# A Minibinder on an NmrA-like Domain: A Study in Side-Chain Recognition

The target is an NmrA-like domain-containing protein from leotiomyceta, and the binder is a minibinder of 64 residues.

Target sequence: MGYILYLVTYDRGTYLNTGKSKPYHWSFFIQKEIKSAVNLGIAHQLRGMPGAFFYKGPEEMDLNESGPLKEELQIGEVDAAKLDLVHERLKECGIDAVESSGWNCQDWALEGLEKLRAEGFVDETYTQEVVRNWLKEK

Starting binder sequence: MREQISAEEGERRFREAIERMLDRLEEAGIGVRDPEEAKRILADLAEEGFDEELREVLEERRRR

The structures and the binding outcomes below are all computed from models, not measured, so each effect is a prediction.

## Around the target's Met49

The first variant carries one swap in the binder's helix 1, M21A. Binding-wise, the M21A variant is predicted to be essentially unchanged, and the working design keeps Met21. Met21 packs against the target's Met49; Ala21 is too short to hold any steady contact. The lost contact probably contributes little by itself.

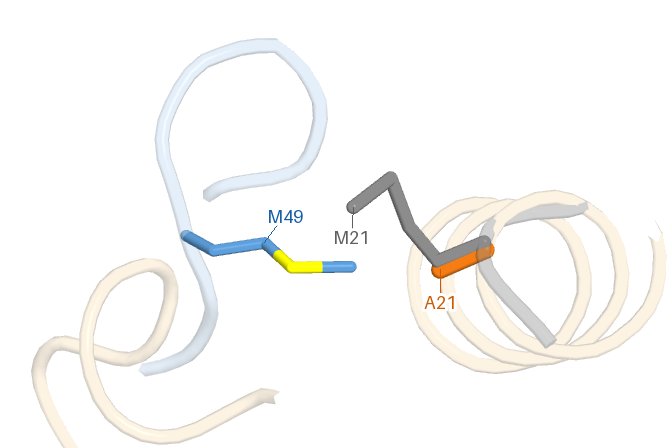
M21A beside the target's Met49, with the old side chain in gray, the new one in orange and the target in blue. In every panel, a dashed line is a polar contact in that particular model; a bond that most other predictions lack is treated as absent in the text.

The next variant pairs R2F, in the N-terminal loop, with D44Y, in helix 2. It is R2F and D44Y together whose consequences are reported here: predicted binding worsens, and neither swap is kept. Arg2 lies over the target's Gly94, Ile95 and Asp96 and forms a salt bridge with its Glu111. Phe2 rests on Gly94, Asp96 and Trp103 but has no charge to offer Glu111. Asp44 contacts the target's Tyr15 and Leu16, and its side chain hydrogen-bonds to the backbone of Leu16; Tyr44 retains only a hydrogen bond from its own backbone to Lys22. Lost polar pairing is a likely cause, though the two swaps can't be separated.

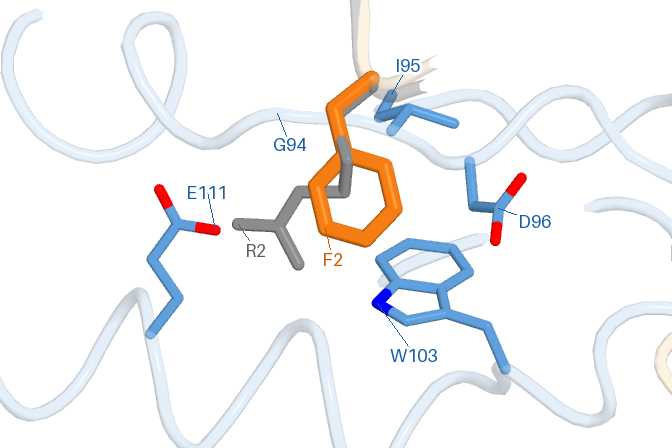
R2F with the target's Gly94, Ile95, Asp96, Trp103 and Glu111.

Another variant joins M21L in helix 1 to L45Y in helix 2. Against the target, the M21L and L45Y variant is predicted to perform better than the working design, so both swaps are carried forward. Leu21 and Tyr45 each keep the contact with the target's Met49 that their predecessors made. Nearby, the binder's Ala17 now meets Met49 and Glu47 packs against Arg12. Tyr45's larger aromatic surface may cover Met49 better, but the pair shares the credit.

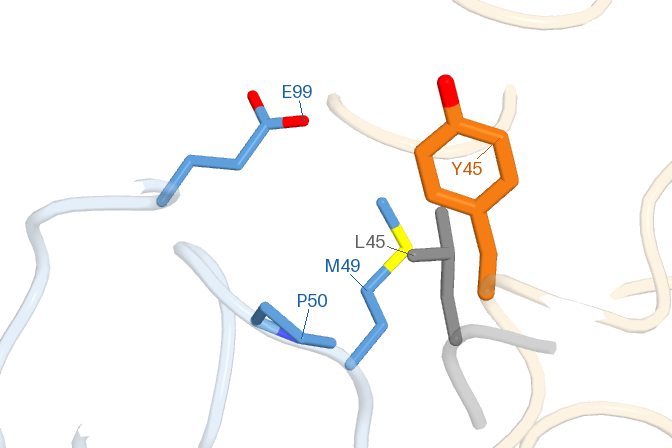
L45Y with the target's Met49, Pro50 and Glu99.

## The N-terminal loop and the start of helix 1

Two loop swaps come next, M1Q and Q4I. Binding-wise, the M1Q and Q4I variant is predicted to be improved, and both swaps join the working design. Met1 only grazes the target around Ile95 to Val98, and Gln1 makes no steady contact. Gln4 hydrogen-bonds through its side chain to the backbone of the target's Glu92; Ile4 gives up that bond and simply packs against Glu92. The contacts don't explain the gain, and the swaps were not tested apart.

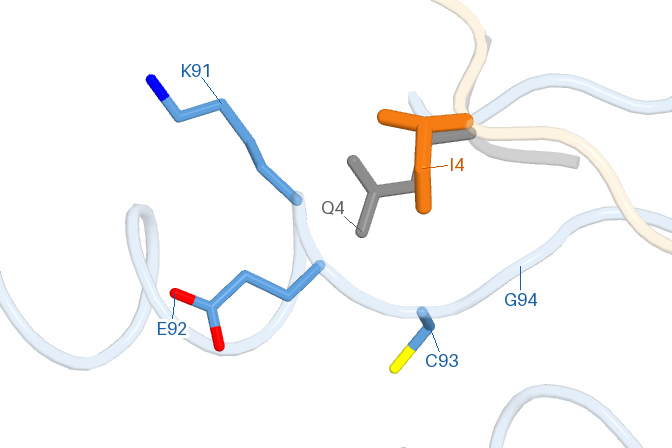
Q4I with the target's Lys91, Glu92, Cys93 and Gly94.

The following variant combines E3H in the loop with A7L in helix 1. It is E3H and A7L whose consequences are reported here: predicted binding worsens greatly, and the working design stands. His3 keeps the backbone-to-backbone hydrogen bond with the target's Ile95. Ala7 sits on Lys56, whereas Leu7 spreads over Tyr55, Lys56 and Lys91. Elsewhere, Ala17 and Glu47 lose Met49, despite a new salt bridge between the binder's Glu52 and Lys56. Leucine's bulk may disturb the fit, though His3 could share the blame.

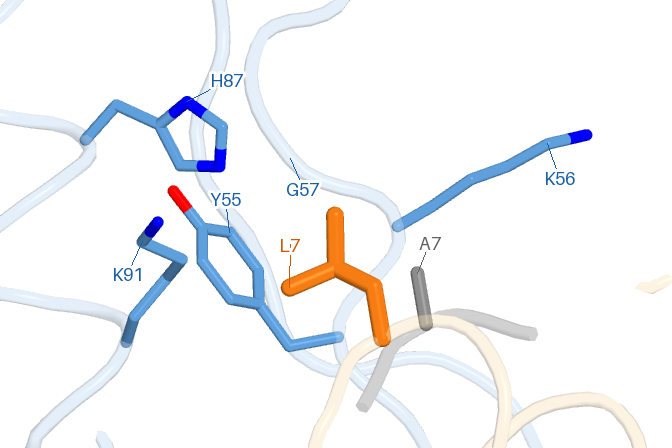
A7L with the target's Tyr55, Lys56, Gly57, His87 and Lys91.

The same helix position is then changed alone, by A7F. Against the target, the A7F variant is predicted to perform far worse than the working design, which retains Ala7. Phe7 gains contact with the target's Phe54 and Tyr55 while keeping Lys56. In exchange, the binder's Glu11 loses Phe54, and Glu47 loses its packing against Arg12 and Met49. A plausible reading is that the large ring displaces its neighbors.

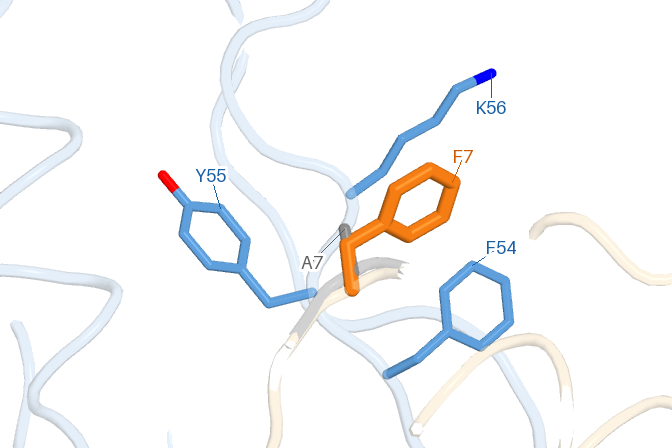
A7F with the target's Phe54, Tyr55 and Lys56.

R2D in the loop and E11M in helix 1 make up the next variant. Binding-wise, the R2D and E11M variant is predicted to be severely impaired, so Arg2 and Glu11 remain. Asp2 keeps only Gly94 and places a negative charge close to the target's Glu111, where Arg2 forms a salt bridge. Met11 holds Glu11's contact with Phe54 and adds Lys56. Repulsion between like charges probably hurts, but Met11's share is unknown.

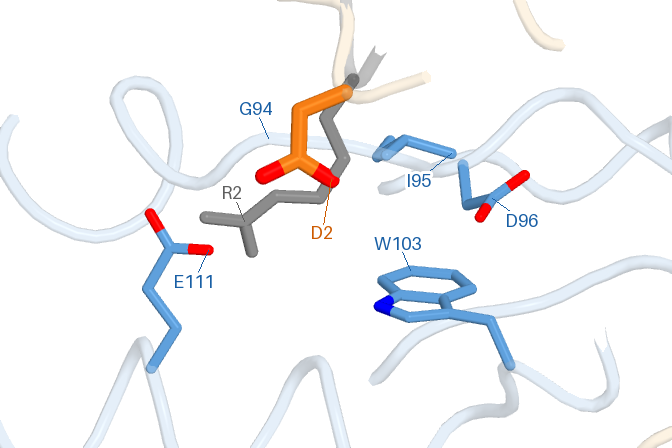
R2D with the target's Gly94, Ile95, Asp96, Trp103 and Glu111.

## Helix 2 and the loop that follows

Here Y45E in helix 2 is combined with F50M in helix 3. It is Y45E and F50M whose consequences are reported here: predicted binding worsens greatly, and neither is adopted. Tyr45 and Phe50 both pack against the target's Met49. Glu45 makes only faint contact with Arg12 and Pro50, and Met50 only a faint one with Met49. The binder's Ala17 and Leu21 also lose Met49. A charged side chain is probably a poor partner for this nonpolar residue, although the two swaps act together.

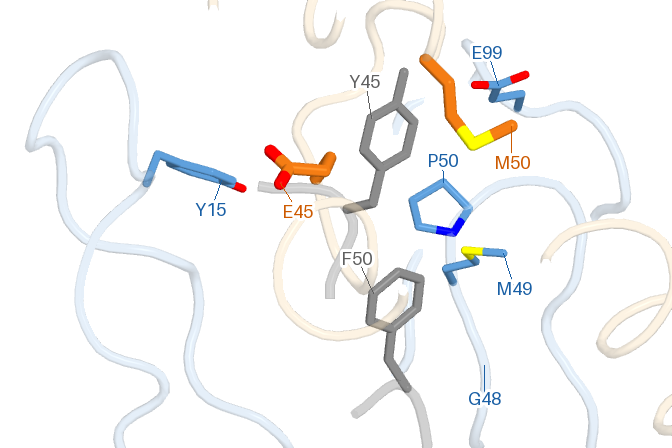
Y45E and F50M with the target's Tyr15, Gly48, Met49, Pro50 and Glu99.

A single swap follows in the next loop, A46V. Against the target, the A46V variant is predicted to perform worse than the working design, and Ala46 stays. Ala46 hydrogen-bonds through its backbone to the target's Arg12. Val46 loses that bond and packs against Met49 instead, while Tyr45 and Glu47 both lose their contacts with Met49. The larger side chain may crowd out its neighbors.

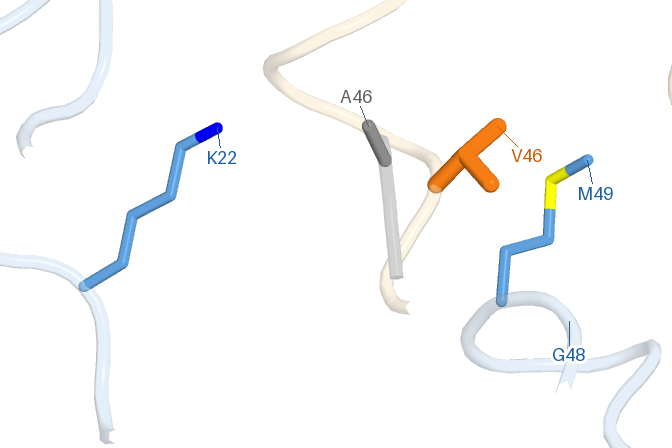
A46V with the target's Lys22, Gly48 and Met49.

## From helix 1 to the Tyr15 and Leu16 edge

Attention returns to helix 1 with G10W. Binding-wise, the G10W variant is predicted to be severely impaired, and Gly10 is retained. Gly10 comes only lightly against the target's Phe54. The model doesn't place Trp10 reliably, so its contacts can't explain the result; the great increase in size is a possible cause.

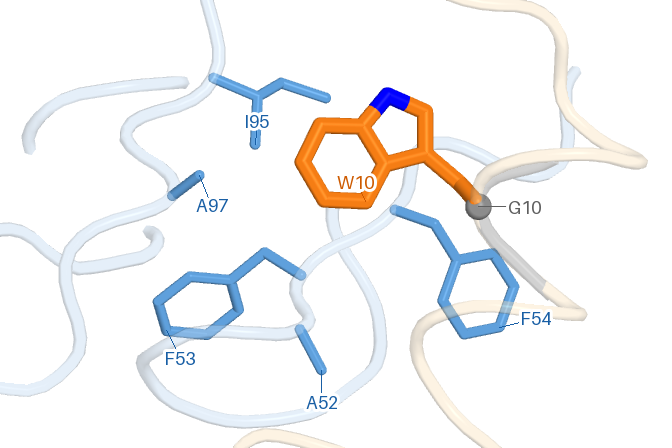
G10W with the target's Ala52, Phe53, Phe54, Ile95 and Ala97.

The next variant unites R13L in helix 1 and D44I in helix 2. It is R13L and D44I whose consequences are reported here: predicted binding worsens greatly, and both are dropped. Arg13 has slight contact with the target's Ala52 and Ala97; Leu13 keeps only the former. Asp44 contacts Tyr15 and Leu16, and its side chain hydrogen-bonds to the backbone of Leu16 and Asn17. Ile44 makes no steady contact at all. Its inability to hydrogen-bond is a likely factor, without being isolated.

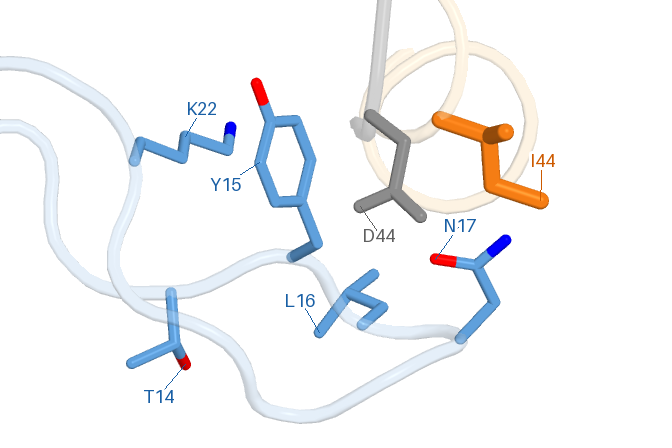
D44I with the target's Thr14, Tyr15, Leu16, Asn17 and Lys22.

Back in the N-terminal loop, R2P is joined by I4D. Against the target, the R2P and I4D variant is predicted to perform far worse than the working design, which keeps Arg2 and Ile4. Pro2 touches only Gly94 and cannot form the salt bridge with Glu111. Asp4 loses Ile4's packing against Glu92, and the binder's Ile5 loses Ile95. Losing a positive charge and adding a negative one probably suits this acidic stretch poorly.

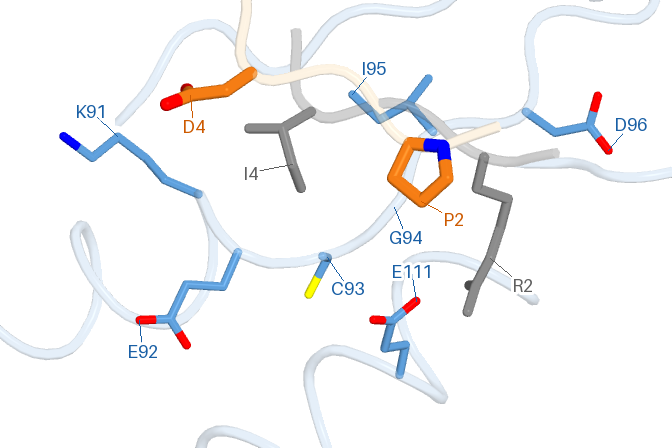
R2P and I4D with the target's Lys91, Glu92, Cys93, Gly94, Ile95, Asp96 and Glu111.

D44E in helix 2 and F50L in helix 3 form another pair. Binding-wise, the D44E and F50L variant is predicted to be severely impaired, and neither swap is kept. Glu44 still contacts Tyr15 and Leu16 and hydrogen-bonds to the backbone of Leu16, but not to that of Asn17. Leu50 loses Phe50's contact with Met49, as do the binder's Ala17 and Glu47. The smaller, non-aromatic Leu50 may cover Met49 less well, but the cause remains shared.

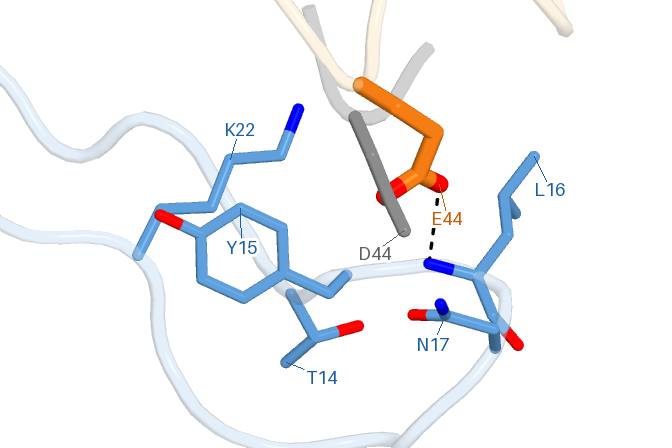
D44E with the target's Thr14, Tyr15, Leu16, Asn17 and Lys22.

## The loop facing Arg12 and His25

One swap in the loop after helix 2, E48P, is tested alone. It is E48P whose consequences are reported here: predicted binding improves, and Pro48 enters the working design. Glu48 packs against the target's His25, Gln45 and Arg47 and shares a backbone-to-backbone hydrogen bond with Gly48. Pro48 loses that bond and rests on Arg12 and His25. Meanwhile, the binder's Leu42 reaches Met49, Ala43 gains a backbone hydrogen bond to Arg12, and Asp44 forms a salt bridge with Lys22. Ala17 and Leu21 lose Met49. The new polar links may outweigh the losses.

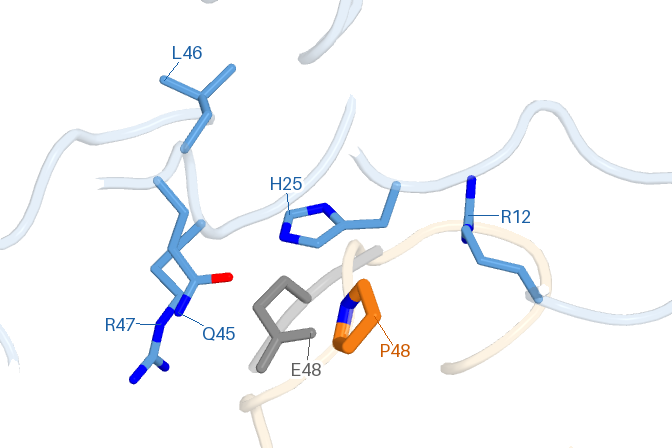
E48P with the target's Arg12, His25, Gln45, Leu46 and Arg47.

## Ile5 and the neighboring helices

I5V in the N-terminal loop is combined with L42F in helix 2. Against the target, the I5V and L42F variant is predicted to perform far worse than the working design, so Ile5 and Leu42 stay. Val5 still packs against the target's Ile95, with a smaller surface. Phe42 loses Leu42's contact with Met49. Either change could contribute.

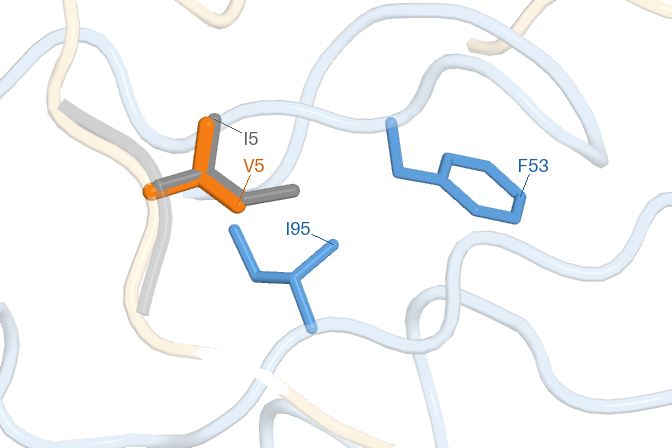
I5V with the target's Phe53 and Ile95.

Position 5 changes again in I5Y, now alongside A7S in helix 1. Binding-wise, the I5Y and A7S variant is predicted to be severely impaired, and neither is carried forward. Tyr5 hydrogen-bonds through its side chain to the backbone of the target's Phe53 and packs against Phe54 and Ile95; Ser7 stays on Lys56. Farther away, Leu42 loses Met49, Ala43 its bond to Arg12, and Asp44 its salt bridge with Lys22. Those losses may outweigh the local gains.

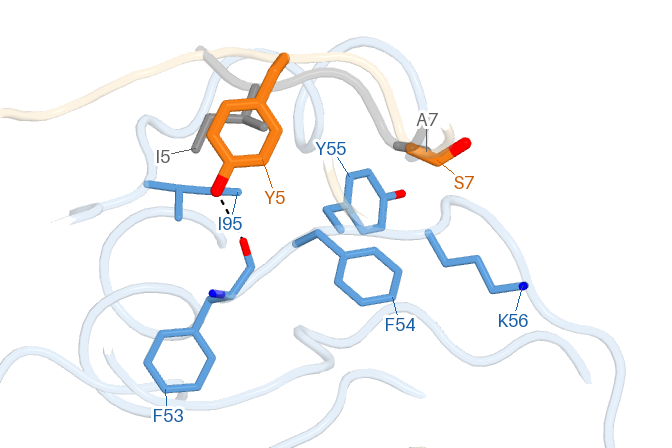
I5Y and A7S with the target's Phe53, Phe54, Tyr55, Lys56 and Ile95.

A7V and E11D alter two positions in helix 1. It is A7V and E11D whose consequences are reported here: predicted binding worsens greatly, and the working design is unchanged. Val7 remains on the target's Lys56. Asp11, shorter than Glu11, has only marginal contact with Phe54, and the binder's Phe14 loses Ala52. Reduced reach at position 11 may matter, but Val7 is not cleared.

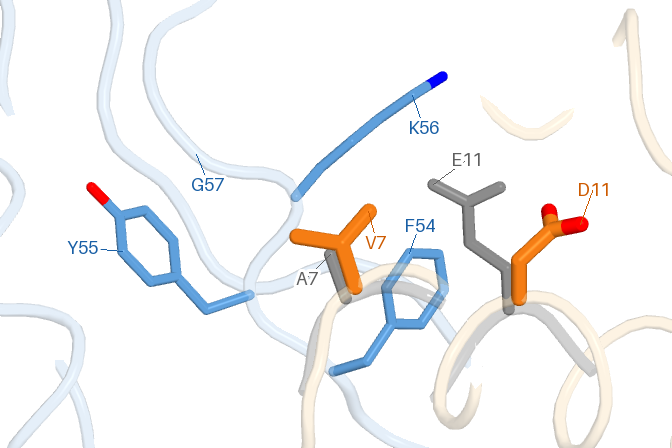
A7V and E11D with the target's Phe54, Tyr55, Lys56 and Gly57.

The best design overall is therefore the one carrying M1Q, Q4I, M21L, L45Y and E48P, predicted to bind far better than the start.

Final binder sequence: QREIISAEEGERRFREAIERLLDRLEEAGIGVRDPEEAKRILADYAEPGFDEELREVLEERRRR

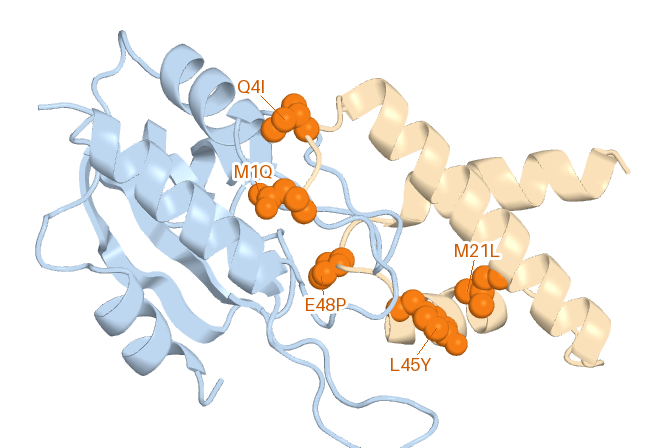
The whole final complex, with the target in pale blue, the binder in pale orange and the side chains that differ from the start as orange spheres.

## What this target wants from a binder

The predictions favor a positive charge at position 2, where Arg2 faces the target's Glu111; Phe, Asp and Pro all fare worse, though always with a partner swap. Ile is favored at position 4, with Gln1 sharing the credit, and at position 5, where Val and Tyr appear only in losing pairs.

Helix 1 seems to need small residues at its contact points. Phe7 and Trp10 are each strongly unfavorable alone, and Leu, Val and Ser at position 7 fail in combinations. Glu11 is best left in place, with the same caution about pairs.

Around Met49, nonpolar surface is favored: Tyr45 arrives with Leu21 in an improved pair, while Glu45 appears in a much poorer one. Leu42 and Phe50 also look worth keeping. Position 21 seems tolerant, since Ala21 changed little in the original design.

At the Tyr15 and Leu16 edge, Asp44 outperforms Tyr, Ile and even Glu, again in pairs. In the following loop, small Ala46 and Pro48 are supported by single swaps. What the predictions advise against is bulk at positions 7 and 10, and acids at position 2, near Glu111, or position 4, beside Glu92.